Biochemist: What surface does this nanobody cover on its target, a DUF2262 domain-containing protein from an unclassified Clostridium?

Structural biologist: Mostly a patch of beta strands near the N-terminus, with a little loop at the edges. The structures and outcomes here all come from a predictive model, with no experimental check.

Biochemist: The target sequence is MLNDLKYFADNTWNQALNIDNKIVEITIQGTKEAPAELYLHLAEKVISDVDNYLYKAQKQLDTWNLAQSCTPQISSFYFGDYGYGNGKDMNGGFTVSFSDSDQHTMHTVKFDMHNIPIGYEMWFA

The starting nanobody is QVQLQESGGGLVQPGGSLRLSCAASGTTVSQTILGWYRQAPGKERELVASILISGPTAYAESVEGRFTISRDNVKNTLYLQMNSLKPEDTAMYYCRDEVTESWGQGTQVTVSS

A model of the two together, with the target as the first chain:
């Protein structure tokens, strides 16, 4: 239910939701006029099952030996094209970002259009 | 429950600078979407700057390059650094928690020679 999307910047649209007492930020690629229908449709499907994708993201970090008992306090979903590999390739899909419990480190797990986790990025907030 | 208190407004000459503060309680500034709005006399309230939970910022075209939104998680405070101020920046400035739709009471900025 993404009924309150508002234009943010850089051809993206944004809304926040409160799901199970957690704030979930949602950003969708589009144009200045509207979110892209492809990514809006993907977002509606993924967000209707948000706990599953948060779990998959955390599980994937565990599989890569990157997690240290992460419990997401902030989760942010981006639906759109993103850089993959060495920056030459663009991939469509979505990313899930969340912080460590100490709020110093952000973890981003990248999913393709088939909901398969295919990449990871970490940066300090 | 959410309380937002703005401060830092005042009278400043054109070309001057001010830093606005918005102290928050009942919410955590790093865990919500925050914005600065302004309302000039006879005009509608308009978005000036916003910052997402994930960190990206956005600005109105009229202030881009001059204003900077930021937050301090230790002090639980949102800021707006306003540089190169112009008379058309004169307005009441409000902070808002976009998730709870909560507003502060505002702080006046007046840019005049």
């Amino acid at each position: 239910m993404l009924n309150d999307l508002k234009y943010f910047a850089d051809n993206t649209w944004n809304q926040a939701l409160n799901i199970d007492n957690k704030i979930v930020e949602i950003t969708i690629q589009g144009t200045k006029e509207a979110p892209a229908e492809l990514y809006l449709h993907l977002a509606e499907k993924v967000i209707s099952d948000v706990d599953n994708y948060l779990y998959k993201a955390q599980k994937q970090l565990d599989t890569w030996n990157l997690a240290q008992s992460c419990t997401p306090q902030i989760s942010s979903f981006y639906f759109g094209d993103y850089g993959y590999g060495n920056g030459k390739d663009m991939n469509g899909g979505f990313t899930v970002s969340f912080s460590d419990s100490d709020q110093h480190t952000m973890h981003t797990v990248k999913f393709d259009m088939h909901n398969i986790p295919i990449g990871y990025e970490m940066w300090f907030a | 429950q959410v309380q937002l208190q703005e401060s830092g407004g005042g009278l400043v000459q054109p070309g001057g600078s001010l830093r606005l503060s918005c102290a928050a309680s009942g919410t955590t500034v790093s865990q919500t979407i925050l914005g600065w709005y302004r309302q000039a006399p006879g005009k509608e309230r308009e978005l000036v700057a916003s910052i997402l939970i994930s960190g990206p910022t956005a600005y109105a075209e009229s202030v881009e390059g001059r204003f900077t939104i930021s937050r301090d998680n230790v002090k639980n405070t949102l800021y707006l650094q306003m540089n190169s101020l112009k008379p058309e920046d004169t307005a009441m400035y409000y902070c808002r928690d976009e998730v709870t739709e909560s507003w502060g009471q505002g702080t006046q900025v007046t840019v005049s020679s």

Numbering runs sequentially along each chain, without an antibody scheme. Where does the binder sit?

Structural biologist: Its CDR2 does most of the touching. L52 lies against the target's F8, N14 and E25, while I53 and S54 hydrogen-bond to E25. In CDR1, Q31 rests on the target's I74.

Biochemist: What happens with A58→S in CDR2 and V99→I in CDR3?

Structural biologist: The pair is predicted to improve binding. S58 stays against the target's F8, as the alanine did, and adds a hydrogen bond to its backbone. Where V99 only grazes the target's A16 and I23, the larger isoleucine settles onto both. The binder's R96 also no longer sits near the target's like-charged K6. Either change could be responsible, and both carry forward.

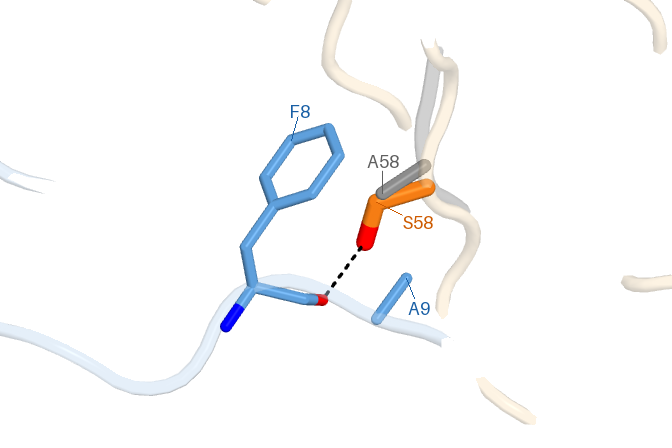
A58→S beside the target's F8 and A9, with the old side chain gray, the new one orange and target residues blue. Dashes in these pictures mark polar contacts in a single prediction; the discussion ignores those that don't recur across predictions.

Biochemist: And adding Q31→R and I33→N in CDR1, with R96→E in CDR3?

Structural biologist: This mutant is predicted to improve binding greatly. R31 gives up the glutamine's hydrogen bond to the target's Q103 but lies across I23 as well as I74. I33 made only glancing contact, whereas N33 hydrogen-bonds to the target's N14 and rests on A16. Position 96 goes from no steady contact to a salt bridge with K6. The binder's E98 also gains a hydrogen bond to the A16 backbone, although I53 leaves I74 and E101 comes near the target's like-charged D4. With all three changes, this becomes the best design so far.

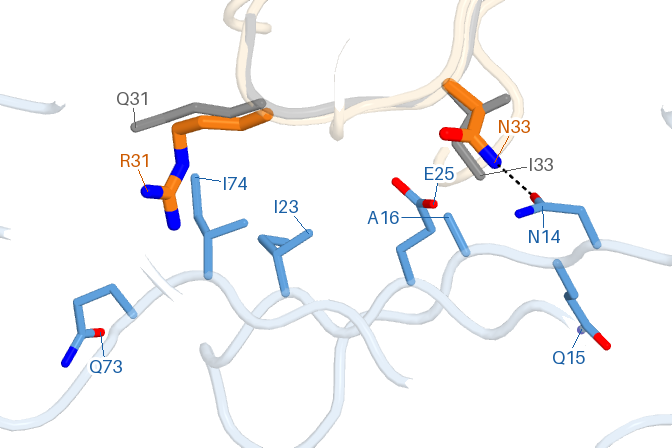
Q31→R and I33→N near the target's N14, A16, I23 and I74, with the old binder laid onto the new pose.

Biochemist: How about S54→G in CDR2 together with E98→D?

Structural biologist: They are predicted to impair binding severely, and the model cannot place the binder reliably. Glycine lacks the hydroxyl that S54 offers the target's E25, and aspartate may be too short to reach the A16 backbone. Either loss could matter, and neither change stays.

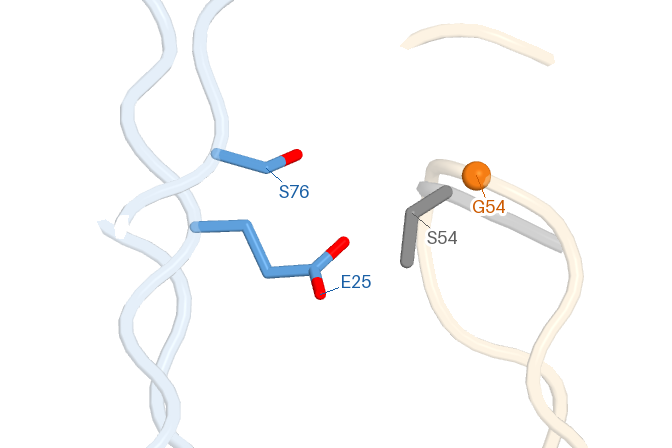
S54→G near the target's E25 and S76, with the mutant laid onto the earlier design's pose.

Biochemist: What about T57→I in CDR2 with E98→Q?

Structural biologist: The prediction is that they impair binding sharply. Position 57 only brushes the target's F8 either way. Q98 loses the hydrogen bond to the A16 backbone, perhaps because a neutral amide is a weaker acceptor than a carboxylate. The backbone bonds from the binder's I53 and S54 to E25 also disappear. Both changes are dropped.

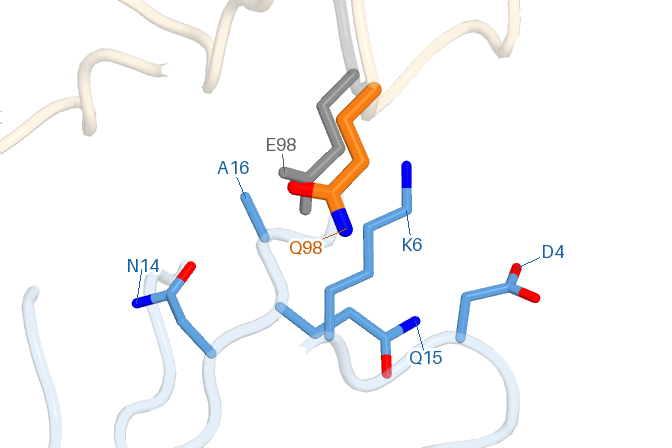
E98→Q among the target's D4, K6, N14, Q15 and A16.

Biochemist: And two tryptophans, R31→W and T57→W?

Structural biologist: Those are predicted to impair binding badly, so they are set aside. W31 keeps the target's I74 but trades I23 for Q73. W57 makes no more of F8 than threonine does, and the binder's L52 loses touch with E25. The added bulk seems to disturb the fit without making a useful contact.

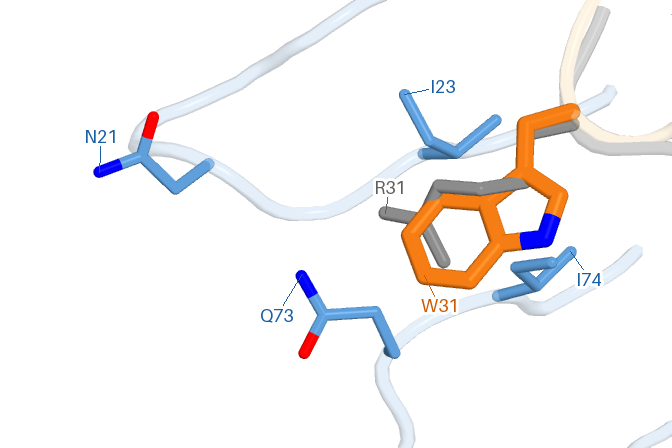
R31→W near the target's N21, I23, Q73 and I74.

Biochemist: What do R31→P, P56→H and I99→P do, one in each CDR?

Structural biologist: Together they are expected to impair binding heavily, and no dependable pose emerges. The original residues lie on the target's I23 and I74, on F8, and on A16 and I23, respectively. Adding two prolines and removing another could reshape all three loops, so I cannot single one out. None is kept.

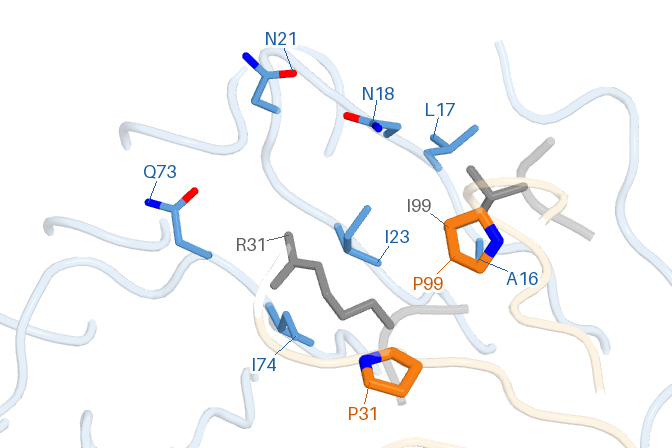
I99→P and R31→P near the target's A16, L17, I23 and I74.

Biochemist: What about L52→I alone?

Structural biologist: It is predicted to impair binding drastically, leaving the binder's position uncertain. L52 fits against the target's F8, N14 and E25. Isoleucine is the same size but branches closer to the backbone, which suggests that this spot demands a particular shape. Leucine stays.

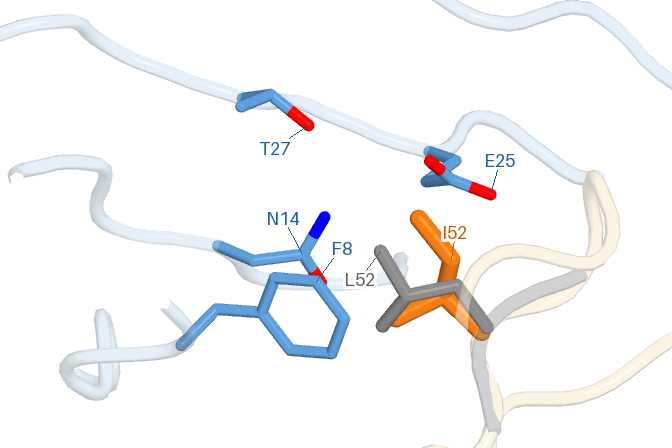
L52→I by the target's F8, N14 and E25, with the mutant laid onto the earlier design's pose.

Biochemist: And R31→S, L52→Y and I53→M?

Structural biologist: This trio is also predicted to impair binding greatly, with no trustworthy complex to inspect. Serine is probably too short to span the target's I23 and I74, tyrosine may crowd leucine's spot, and methionine replaces a side chain resting on E25. Their effects cannot be separated, and all are discarded.

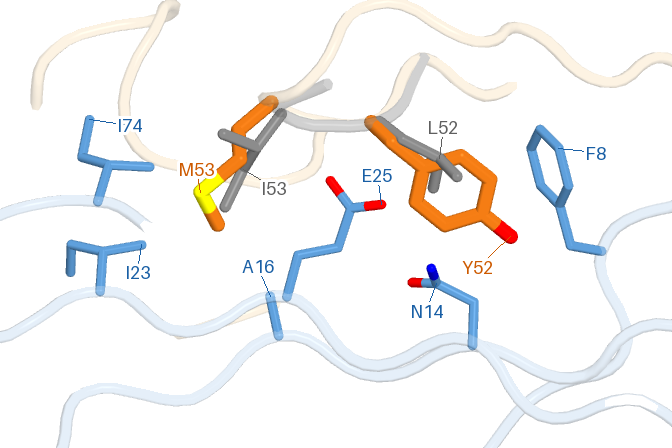
I53→M and L52→Y near the target's F8, N14 and E25, with the mutant laid onto the earlier design's pose.

Biochemist: How does R31→L fare with T57→I?

Structural biologist: The model expects them to impair binding substantially. L31 touches the target's I74 but misses I23, while I57 still only skims F8. The binder shifts, and its I53 loses the backbone bond to E25. That bond goes in both mutants carrying T57→I, so position 57 may influence the loop's shape, though it never changes alone. Neither change carries forward.

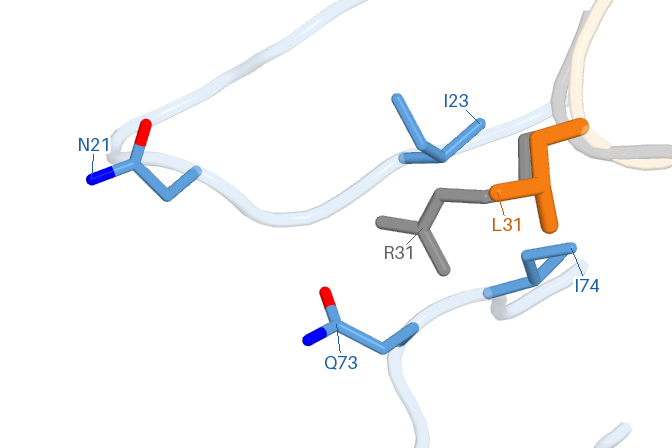
R31→L near the target's N21, I23, Q73 and I74.

Biochemist: What if N33→I restores the starting residue?

Structural biologist: By itself, that is predicted to impair binding severely. Isoleucine cannot make the side-chain hydrogen bond to the target's N14, and it only grazes N14, A16 and E25. The binder's E98 loses its bond to A16 too. So asparagine stays, and I infer that it supports a small polar network and accounts for part of the earlier gain.

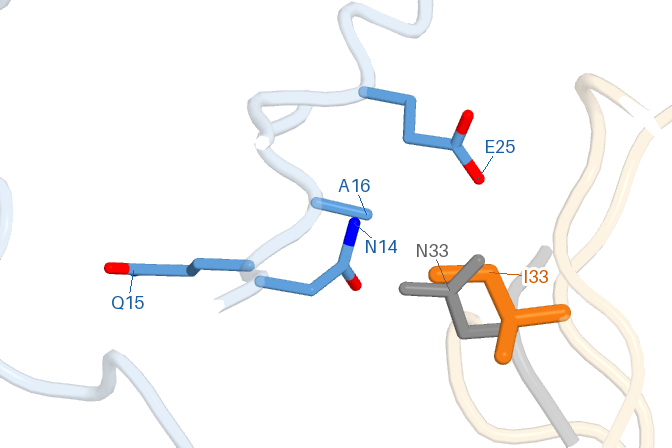
N33→I beside the target's N14, Q15, A16 and E25.

Biochemist: And N33→I with S58→A and I99→V?

Structural biologist: These reversions are predicted to impair binding greatly and are not kept. I33 does lie against the target's A16 and E25, and I53 regains I74. But the hydrogen bonds from binder positions 33, 58 and 98 are gone, and V99 holds only I23. Nonpolar contact apparently cannot make up for them.

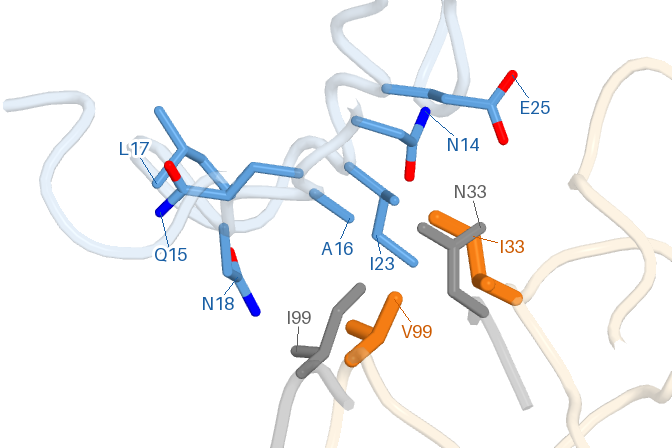
N33→I and I99→V near the target's N14, A16, I23 and E25.

Biochemist: What comes of R31→L, L52→P and S54→R?

Structural biologist: The mutant is expected to impair binding profoundly, and the model finds no convincing placement. Arginine might seem a good partner for the target's E25, but it replaces a small serine already bonded there. Proline removes the leucine and may bend CDR2, and L31 has less reach than arginine. Any could contribute, and none stays.

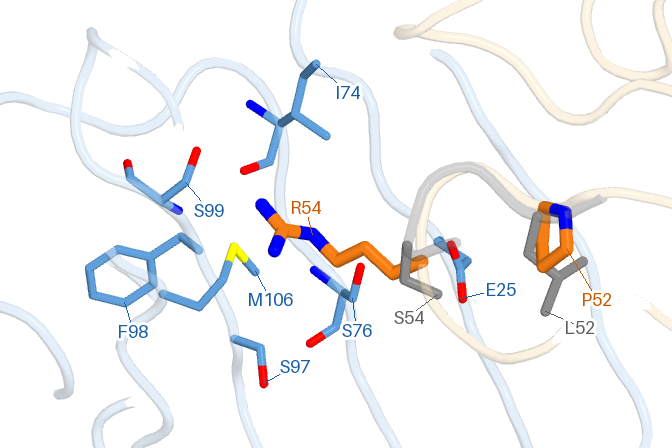
L52→P and S54→R near the target's E25, I74 and S76, with the mutant laid onto the earlier design's pose.

Biochemist: How about V29→I in CDR1, with N33→I and I99→V?

Structural biologist: They are predicted to impair binding markedly, so the best design so far stands. Position 29 has no lasting target contact with either residue. I33 lies on the target's Q15 and A16 without bonding to N14, V99 scarcely reaches A16, and the binder's E98 again loses its hydrogen bond. N33→I alone could explain the result.

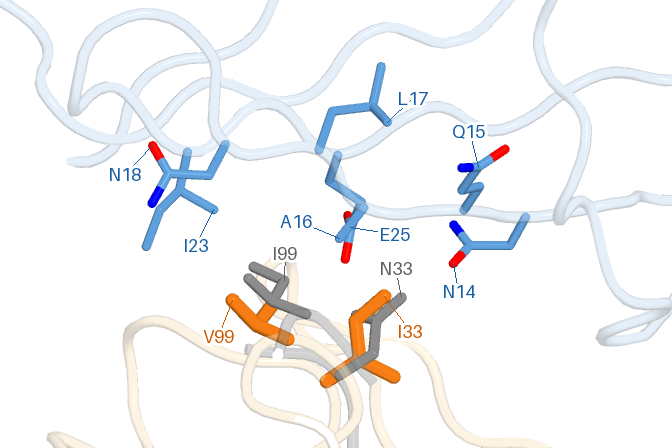
N33→I and I99→V near the target's N14, Q15, A16 and I23.

Biochemist: And N33→I, E96→R and I99→V?

Structural biologist: Here too the changes are predicted to impair binding greatly, and they are dropped. The pose moves, leaving I33 on the target's E25 and V99 on I23 alone. The salt bridge to K6 disappears, as do the bonds to N14 and A16. Since N33→I is so costly by itself, this says little about the salt bridge's worth.

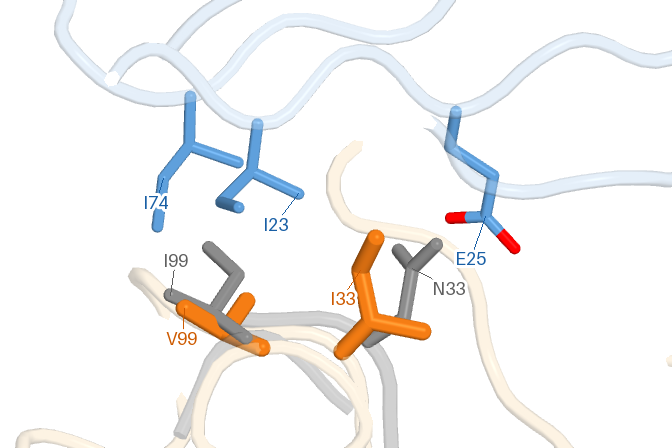
N33→I and I99→V near the target's I23, E25 and I74, with the old binder laid onto the new pose.

Biochemist: What does L52→V do?

Structural biologist: Valine is predicted to impair binding severely, with no reliable pose. It is shorter than leucine and branches early, like isoleucine, so it probably cannot fill the space against the target's F8, N14 and E25. Leucine remains.

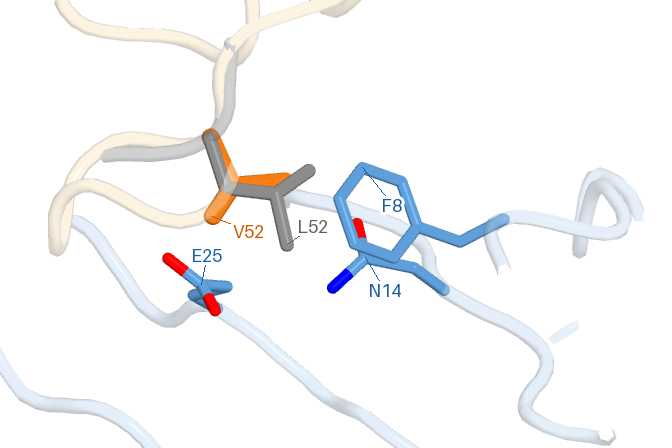
L52→V by the target's F8, N14 and E25, with the mutant laid onto the earlier design's pose.

Biochemist: And S50→W in CDR2?

Structural biologist: That change is predicted to improve binding, and it is kept. Serine hardly reaches the target's F8, whereas tryptophan lies against K6, F8 and N14. Its broad ring probably fills space the serine leaves empty. The binder's I99 also gains contact with L17.

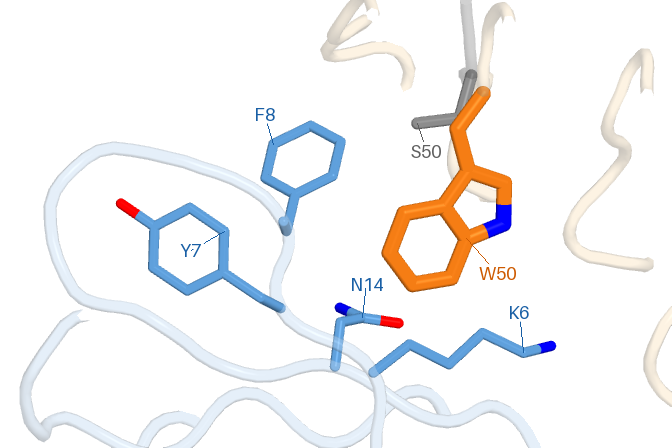
S50→W beside the target's K6, Y7, F8 and N14.

Biochemist: Which design comes out best overall?

Structural biologist: The one carrying Q31→R, I33→N, S50→W, A58→S, R96→E and V99→I. It is predicted to improve binding greatly over the start, with a confidently modelled interface.

Its sequence is QVQLQESGGGLVQPGGSLRLSCAASGTTVSRTNLGWYRQAPGKERELVAWILISGPTSYAESVEGRFTISRDNVKNTLYLQMNSLKPEDTAMYYCEDEITESWGQGTQVTVSS

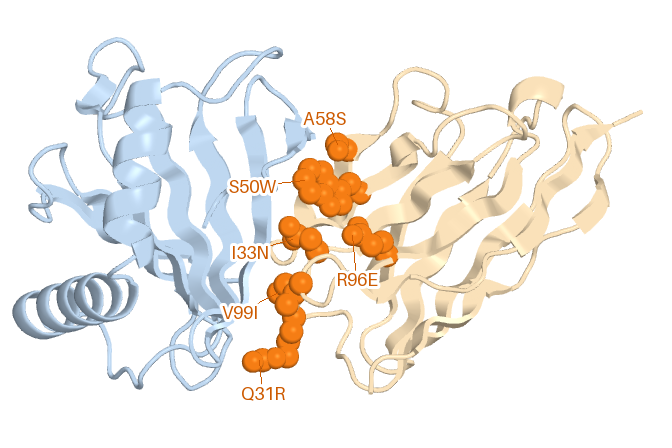
The whole final complex, with the target pale blue, the binder pale orange and side chains that differ from the start as orange spheres.

Biochemist: So what does this target want from a binder?

Structural biologist: The predictions favor covering the target's F8 with a large aromatic at binder position 50 and, specifically, leucine at 52, supported by P56 and S58. They favor asparagine at 33 to hydrogen-bond with N14. Those at 33, 50 and 52 are the clearest preferences, because each position is changed alone.

With less certainty, they favor I53 and S54 bonding to the target's E25, glutamate at 98 reaching the A16 backbone, isoleucine at 99 over A16, L17 and I23, and a long side chain at 31 spanning I23 and I74. E96 suits the nearby K6 in charge, but the final model shows framework Y37 hydrogen-bonding to K6 and no steady salt bridge.

They disfavor isoleucine at 33 and early-branching side chains at 52. Bulkier residues at 57, new prolines in the contacting loops and replacements for S54 or E98 also look risky, though those appear only in combination.